# Editing a nanobody against a bacterial cofactor biosynthesis protein

The target is a bacterial dinitrogenase iron-molybdenum cofactor biosynthesis domain-containing protein.

Target sequence: MYILLPMSSDDVSTSSLSKIDDAKIWTQVLVENGQLLEANHSSDRDGFSSLSECAVVIDDNEYVWPFMEQNMMVLVAHTQRNLEEIIEAYLFKELHELAY

Starting nanobody, numbered sequentially along its chain: EVQLVESGGGVVQPGGSLRLSCAASGFTLIARGDYWYRQAAGIERELIASIRSPDSTRYVDSVKGRFTISRDNSENTMYLQMNSLRAEDTGLYYCAAIIYFISGGVLARYYWGQGTLVTVSS

In silico complex, binder last:
């Protein structure tokens, strides 16, 4: 699963999930078989070579229409902020799926 | 250096119970989190449970209410109590410790045990 996140920096050890409009960087992670395999960063939301299948946003009220137009699943991280927390919450199905 | 050794696997009838152990050595793991995974034949390894602290445990839906993860820090050992076992629980069970965001560009280091086999059959 390729997962797209708006983040505060490209340093994954210190970065946190941000609002879409406040993103300093976009991070795309590959999660397979319960494992983090890849993390890539781009200032351009569309600057990744692999298509994202899921987006994680910070708030239920984010403007998510562009992701839905791309057939992406949209998840909300109500409490999780760093990348490790978000990935683990994703793996345990603890992120809120935003129904269209 | 880091070594994880699982034990406690075996053959059990449906509805039975097993307790798995994962003994850690090699460094002082106050692990950020300890994990149990399982792998059935012909299927990819799946995460089933995690523990970060005595009061911070997580389970996938397929094992909730039947499995309990715990840790004894004085023995540097993690446990998985498996109750109400079903045929679909048959597989090789692995413990893991995970360190994220390692210098030198490594995103994560996964420390695995060699696995302990659980067979649920009549």
């Amino acid at each position: 699963m390729y997962i797209l996140l708006p983040m505060s920096s490209d340093d994954v050890s210190t970065s946190s999930l941000s609002k879409i409009d406040d993103a300093k960087i976009w991070t795309q992670v590959l999660v397979e078989n319960g494992q983090l395999l890849e993390a890539n960063h781009s200032s351009d939301r569309d600057g990744f070579s692999s298509l994202s299948e899921c987006a994680v946003v910070i708030d239920d009220n984010e403007y998510v229409w562009p992701f839905m137009e791309q057939n992406m699943m949209v998840l909300v991280a109500h409490t999780q902020r760093n990348l490790e927390e978000i990935i683990e919450a994703y793996l345990f199905k603890e992120l809120h799926e935003l129904a269209y | 250096e880091v070594q994880l050794v699982e034990s406690g696997g075996g053959v059990v009838q449906p509805g039975g119970s097993l307790r798995l152990s994962c003994a850690a050595s090699g460094f002082t793991l106050i692990a950020r989190g300890d994990y149990w995974y399982r792998q059935a034949a012909g299927i990819e390894r799946e995460l089933i449970a995690s523990i970060r602290s005595p009061d911070s445990t997580r389970y996938v839906d397929s094992v909730k209410g039947r499995f309990t993860i715990s840790r004894d820090n004085s023995e540097n050992t993690m446990y998985l109590q498996m109750n109400s076992l079903r045929a679909e629980d048959t597989g090789l069970y692995y413990c893991a410790a995970i360190i994220y965001f390692i210098s030198g560009g490594v995103l994560a280091r996964y420390y695995w045990g060699q696995g302990t086999l659980v067979t649920v059959s009549s």

All structures and binding outcomes here are computed predictions, not measurements.

## 1. Y100H and Y110I

In the binder's CDR3, Tyr100 rests against target Leu36 and Glu84, while Tyr110 touches target Gln35 and hydrogen-bonds to the Leu36 backbone. This mutant will presumably bind far more weakly than the parent, the best design so far. No reliable pose emerges, perhaps because both replacements cover less surface than tyrosine.

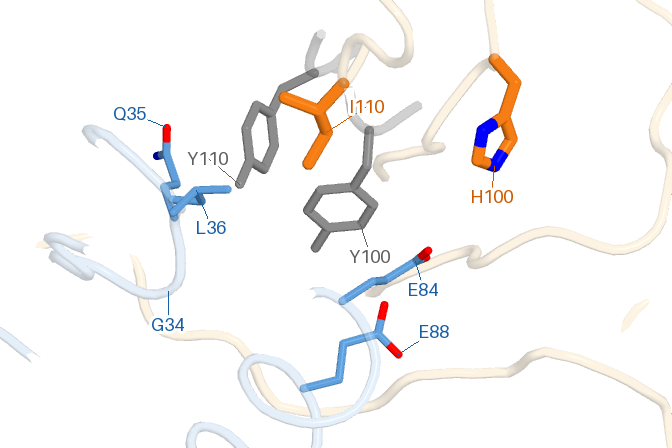
Y100H and Y110I overlaid on the parent's pose near target Gln35, Leu36 and Glu84, with old side chains gray, new ones orange and target residues blue. These views use one predicted model apiece and draw its polar contacts as dashes; the description keeps to bonds found in a majority of the models.

## 2. R58K and Y100G

Arg58 in CDR2 forms salt bridges with target Glu88 and Glu94; Tyr100 touches target Leu36 and Glu84. With these edits, the interaction is predicted to be disfavored, and the binder cannot be placed confidently. Lysine keeps the charge while glycine removes a whole side chain, making Y100G the likelier cause.

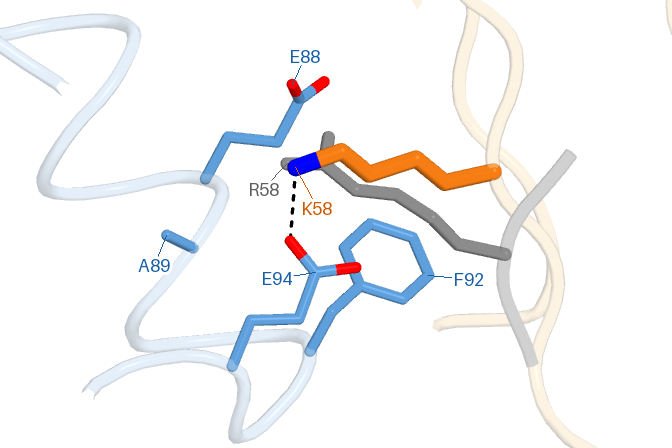
R58K beside target Glu88, Phe92 and Glu94.

## 3. R58E and F101M

Arg58 pairs with the target's glutamates, and CDR3's Phe101 lies against target Val12, Ser13, Leu83 and Glu84. Calculations indicate that the edits strongly disfavor complex formation. No dependable pose results; plausibly, target Glu88 and Glu94 repel the new glutamate.

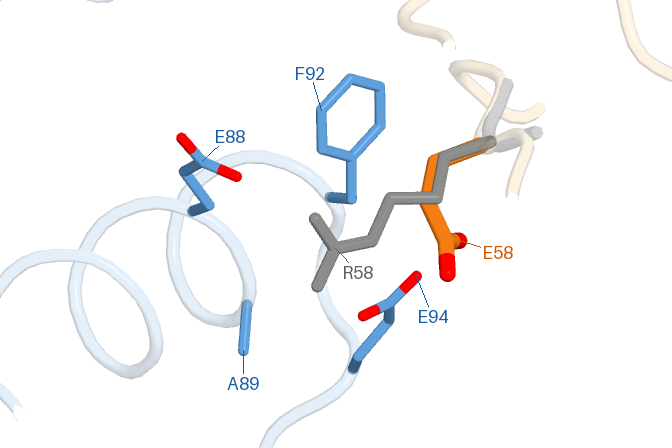
R58E overlaid on the parent's pose near target Glu88 and Glu94.

## 4. Y100L, I102S and S103G

Within CDR3, Tyr100 contacts target Leu36 and Glu84, whereas Ile102 and Ser103 have no steady partners. Relative to the parent, predicted affinity is lowered.

Leu100 now meets target Val12, and Ser102 meets target Asp11 and Val12, but binder Tyr35 loses its hydrogen bond to target Glu88. The new contacts apparently cannot replace the old.

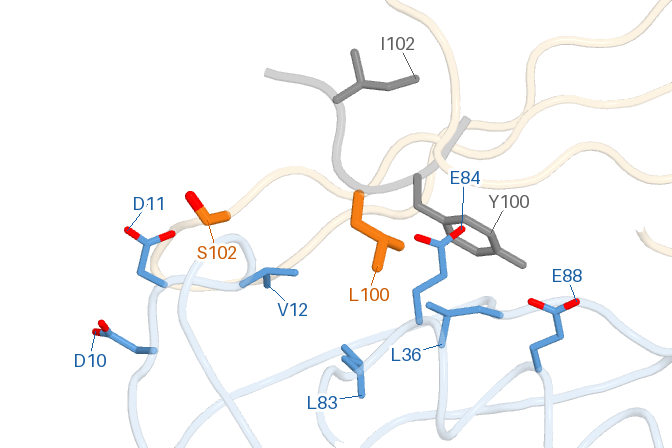
Y100L and I102S near target Asp11, Val12, Leu36 and Glu84.

## 5. R32L and Y35T

In CDR1, Arg32 forms a salt bridge with target Glu84, and Tyr35 hydrogen-bonds to target Glu88. The mutant is expected to bind much more weakly than the parent. Its pose is uncertain, possibly because leucine has no charge and threonine little reach.

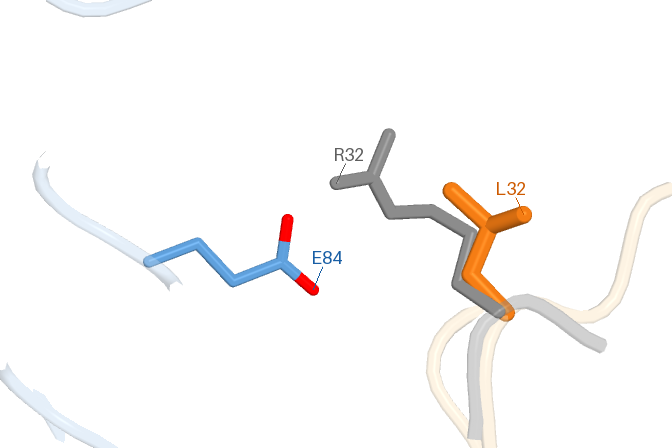
R32L overlaid on the parent's pose beside target Glu84.

## 6. S50T and Y59W

CDR2's Ser50 sits against target Phe92, which Tyr59 only grazes. In this mutant, the modelled interaction is strongly disfavored. Added bulk may crowd Phe92, though there is no trustworthy pose to confirm this.

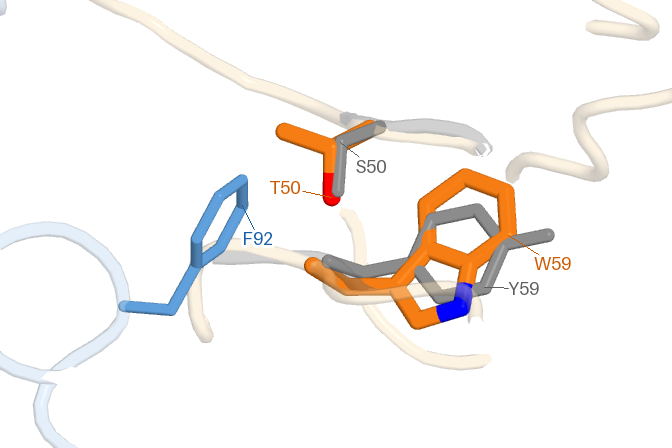
S50T and Y59W overlaid on the parent's pose beside target Phe92.

## 7. Y100R and F101L

These CDR3 rings together cover target Val12, Leu36, Leu83 and Glu84. Calculations indicate that replacing them strongly disfavors the complex. No clear pose forms. Despite nearby Glu84, this patch may prefer broad aromatic surfaces to a positive charge.

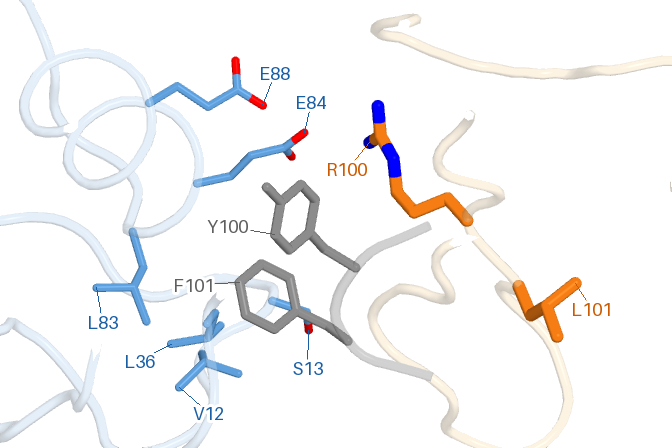
Y100R and F101L overlaid on the parent's pose near target Val12, Leu36, Leu83 and Glu84.

## 8. T57I, V106E and L107A

Thr57 in CDR2 and Val106 in CDR3 lack steady contacts; Leu107 touches target Leu36, Glu38 and Ala39. Predicted affinity is raised, and this mutant becomes the parent.

Ala107 keeps the same partners, while Ile57 and Glu106 gain none. A smaller side chain may fit this target strand more easily, but no edit is tested alone.

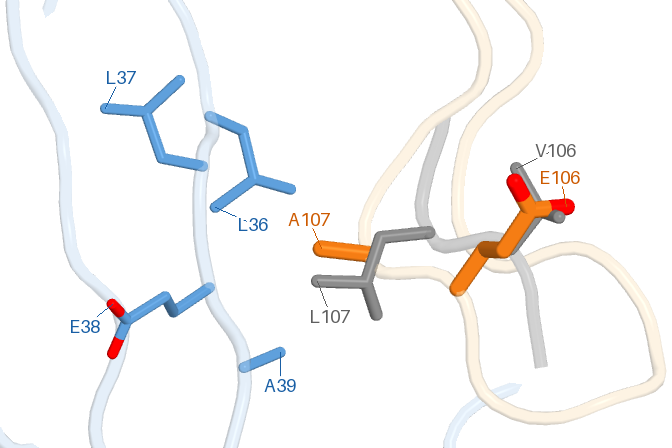
L107A and V106E near target Leu36, Glu38 and Ala39.

## 9. R32Y, R58M and Y110G

Arg32 now has no steady partner, Arg58 pairs with target Glu94, and Tyr110 holds target Gln35 and Leu36. The mutant will presumably bind far more weakly than the parent. It has no convincing pose; losing both the charge at 58 and the side chain at 110 could explain why.

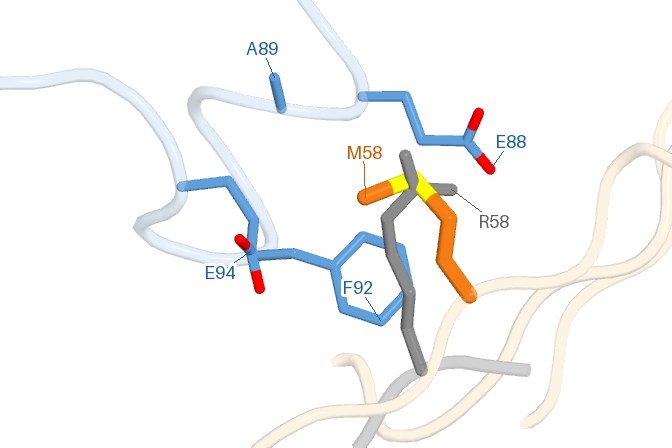
R58M beside target Glu88, Phe92 and Glu94.

## 10. F101L, A107L and Y110F

Phe101 covers the target's Val12 and Leu83 patch, Ala107 lies by target Ala39, and Tyr110 hydrogen-bonds to the target's Leu36 backbone. The interaction is predicted to be strongly disfavored.

The pose shifts: Leu101 merely brushes target Val12, Phe110 lacks the hydrogen bond, and Leu107 reaches target Thr27 and Leu83. Its bulk may displace the loop.

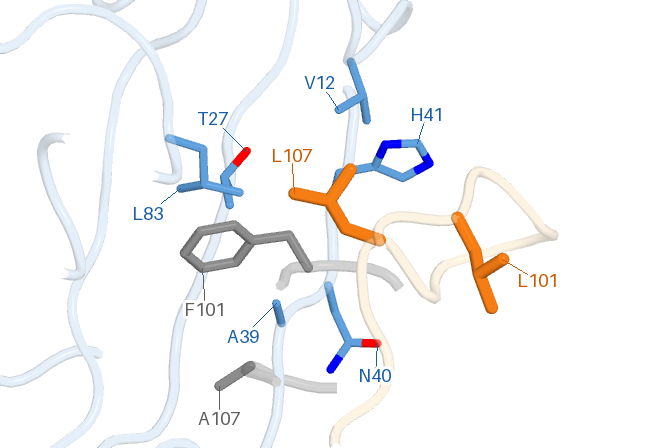
A107L and F101L near target Val12, Thr27 and Ala39, with the parent overlaid on the new pose.

## 11. R58K and Y110M

Arg58 touches target Phe92 and pairs with Glu94, while Tyr110 contacts target Gln35 and the Leu36 backbone. Calculations indicate that the edits strongly favor complex formation, and both carry forward.

In a shifted pose, Lys58 bridges target Glu88 and Glu94, and Met110 lies along target Gln35 and Leu36. Binder Tyr35 trades target Glu88 for Leu91, and binder Ile98 reaches target Leu36. Flexible methionine may let the nonpolar surfaces settle together. R58K also appears in mutant 2, which further implicates Y100G there.

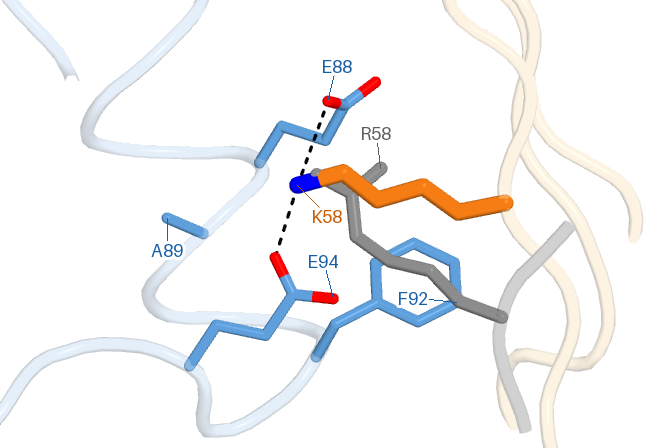
R58K among target Glu88, Phe92 and Glu94.

## 12. P54D and I102S

CDR2's Pro54 has no steady contact, and CDR3's Ile102 skims target Asp10, Asp11 and Val12. Computed affinity rises, making this mutant the parent.

Ser102 remains peripheral, and Asp54 sits near the like-charged target Glu85. However, binder Ser53 gains hydrogen bonds to target Glu84. Removing proline may free the loop to make them, outweighing the repulsion.

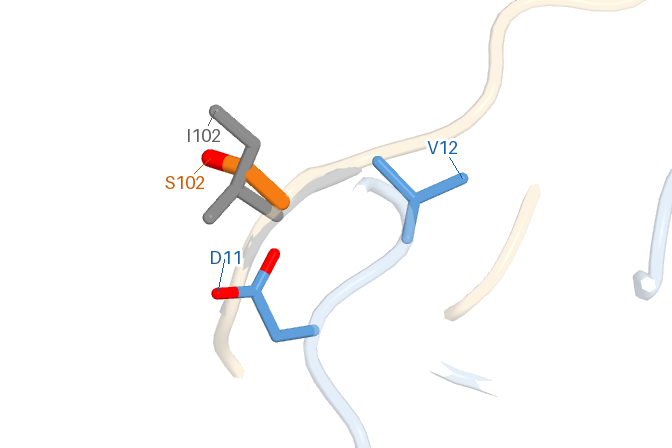
I102S beside target Asp11 and Val12.

## 13. Y59L, S103T and G105H

Tyr59 grazes target Phe92, Ser103 grazes target Asp10, and CDR3's Gly105 shares a backbone hydrogen bond with target His41. Binding will presumably be on par with the parent, which is retained.

Leu59 and Thr103 have no steady contacts, while His105 keeps the bond. Little changes, probably because that bond needs no particular side chain.

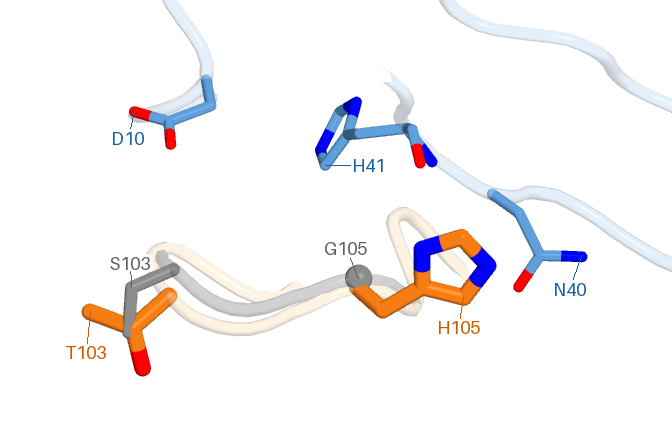
G105H and S103T near target Asp10, Asn40 and His41.

## 14. A107L and M110F

Ala107 now shares a backbone hydrogen bond with target Ala39, and Met110 touches target Gln35 and Leu36. The modelled interaction is strongly disfavored.

Phe110 keeps those partners and Leu107 reaches target Val12, but the backbone bonds to target Ala39 and His41 disappear. Leucine probably pries CDR3 away from the strand.

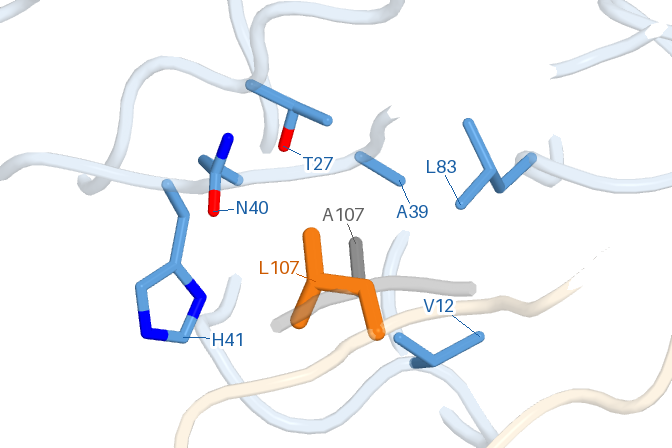
A107L near target Val12, Ala39 and His41.

## 15. G33H and M110A

CDR1's Gly33 lightly touches target Glu84, while Met110 covers target Gln35 and Leu36. Calculations indicate that the edits disfavor the complex.

His33 hydrogen-bonds to target Glu88, and Ala110 leaves target Gln35 but bonds to the Leu37 backbone. These gains seemingly fail to repay the loss of methionine's packing.

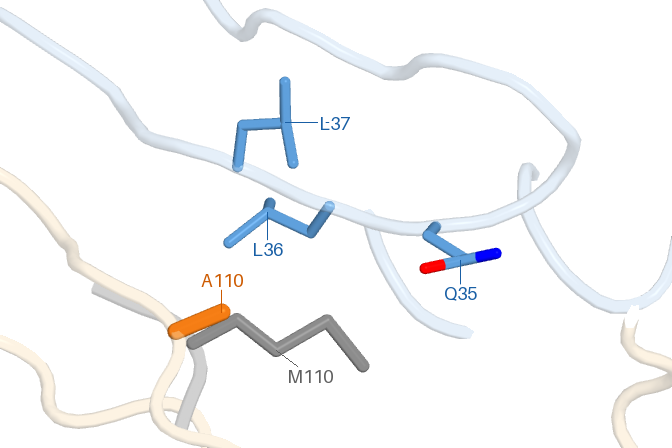
M110A beside target Gln35, Leu36 and Leu37.

## 16. I98L, Y100V and M110S

In CDR3, Ile98 and Met110 both meet target Leu36, while Tyr100 spans target Val12, Leu83, Glu84 and Ile87. Predicted affinity falls sharply.

Leu98 adds target Ile87, but Val100 retains only target Val12, and Ser110 loses target Gln35. The shorter side chains likely leave too much surface uncovered.

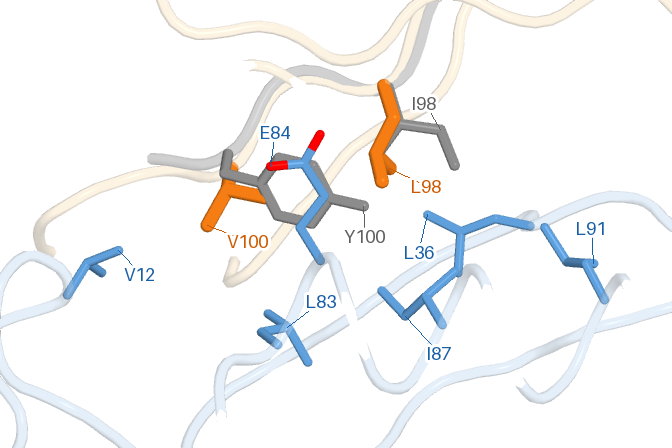
Y100V and I98L near target Val12, Leu36, Leu83 and Ile87.

## 17. S53R and A107K

CDR2's Ser53 hydrogen-bonds to target Glu84, and Ala107 nestles against target Ala39, Asn40 and His41. The mutant is expected to bind far more weakly than the parent. No reliable pose remains, suggesting that long, positive side chains do not fit one or both sites.

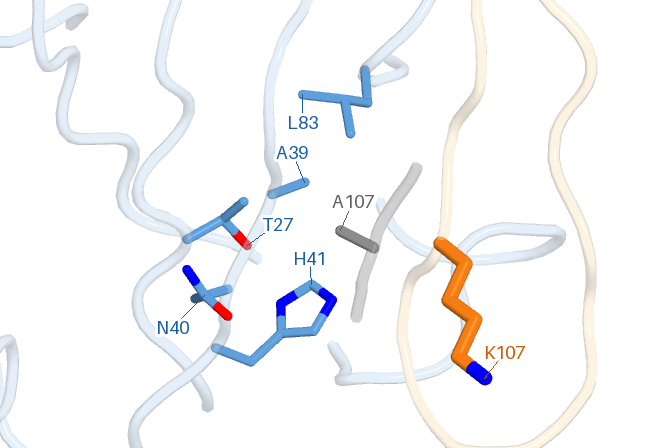
A107K near target Ala39, Asn40 and His41.

## 18. S50M, I98L and E106V

Ser50 hydrogen-bonds to target Glu88 and touches Phe92, Ile98 meets target Leu36, and Glu106 skims the target strand around Asn40. The interaction is predicted to be strongly disfavored.

Leu98 and Val106 keep similar contacts, but Met50 loses both the hydrogen bond and Phe92. Framework Tyr37 also loses its bond to target Gly34. As in mutant 6, enlarging position 50 is a plausible cause.

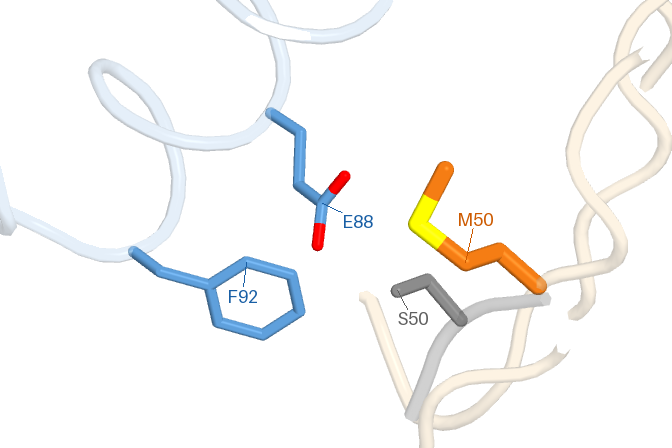
S50M beside target Glu88 and Phe92.

## What the target wants from a binder

The best design is mutant 12, predicted to bind far better than the start. It carries P54D, T57I, R58K, I102S, V106E, L107A and Y110M.

Final sequence: EVQLVESGGGVVQPGGSLRLSCAASGFTLIARGDYWYRQAAGIERELIASIRSDDSIKYVDSVKGRFTISRDNSENTMYLQMNSLRAEDTGLYYCAAIIYFSSGGEAARMYWGQGTLVTVSS

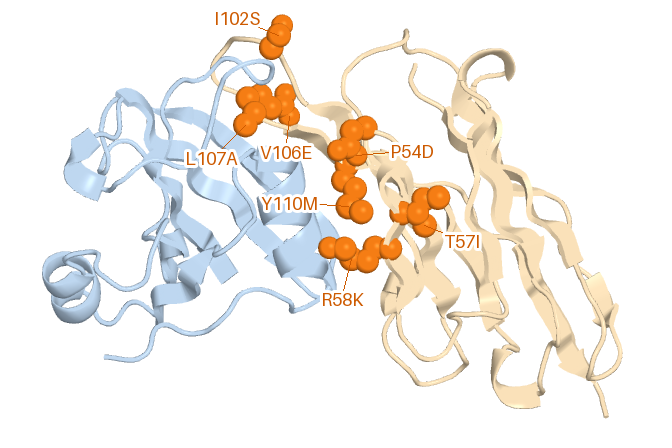
The final complex, with the target pale blue, the binder pale orange and side chains that differ from the start as orange spheres.

Because edits come in groups, individual preferences are inferences. Facing the target's acidic Glu84, Glu88 and Glu94, the predictions favor positive Arg52 and Lys58, with small hydrogen-bonding serines at 50 and 53. Binder Tyr35, Leu47 and Val60 cover the neighboring target Leu91 and Phe92.

In CDR3, they favor aromatic Tyr100 over target Val12, Leu83 and Ile87, and nonpolar Ile98 and Met110 against target Leu36. A small Ala107 appears to let the loop's backbone pair with target Ala39 and His41.

They argue against replacing the rings at binder positions 100 and 101, removing the positive charge at 58, cutting 110 down to a small residue, or adding bulk at 50, 53 and 107.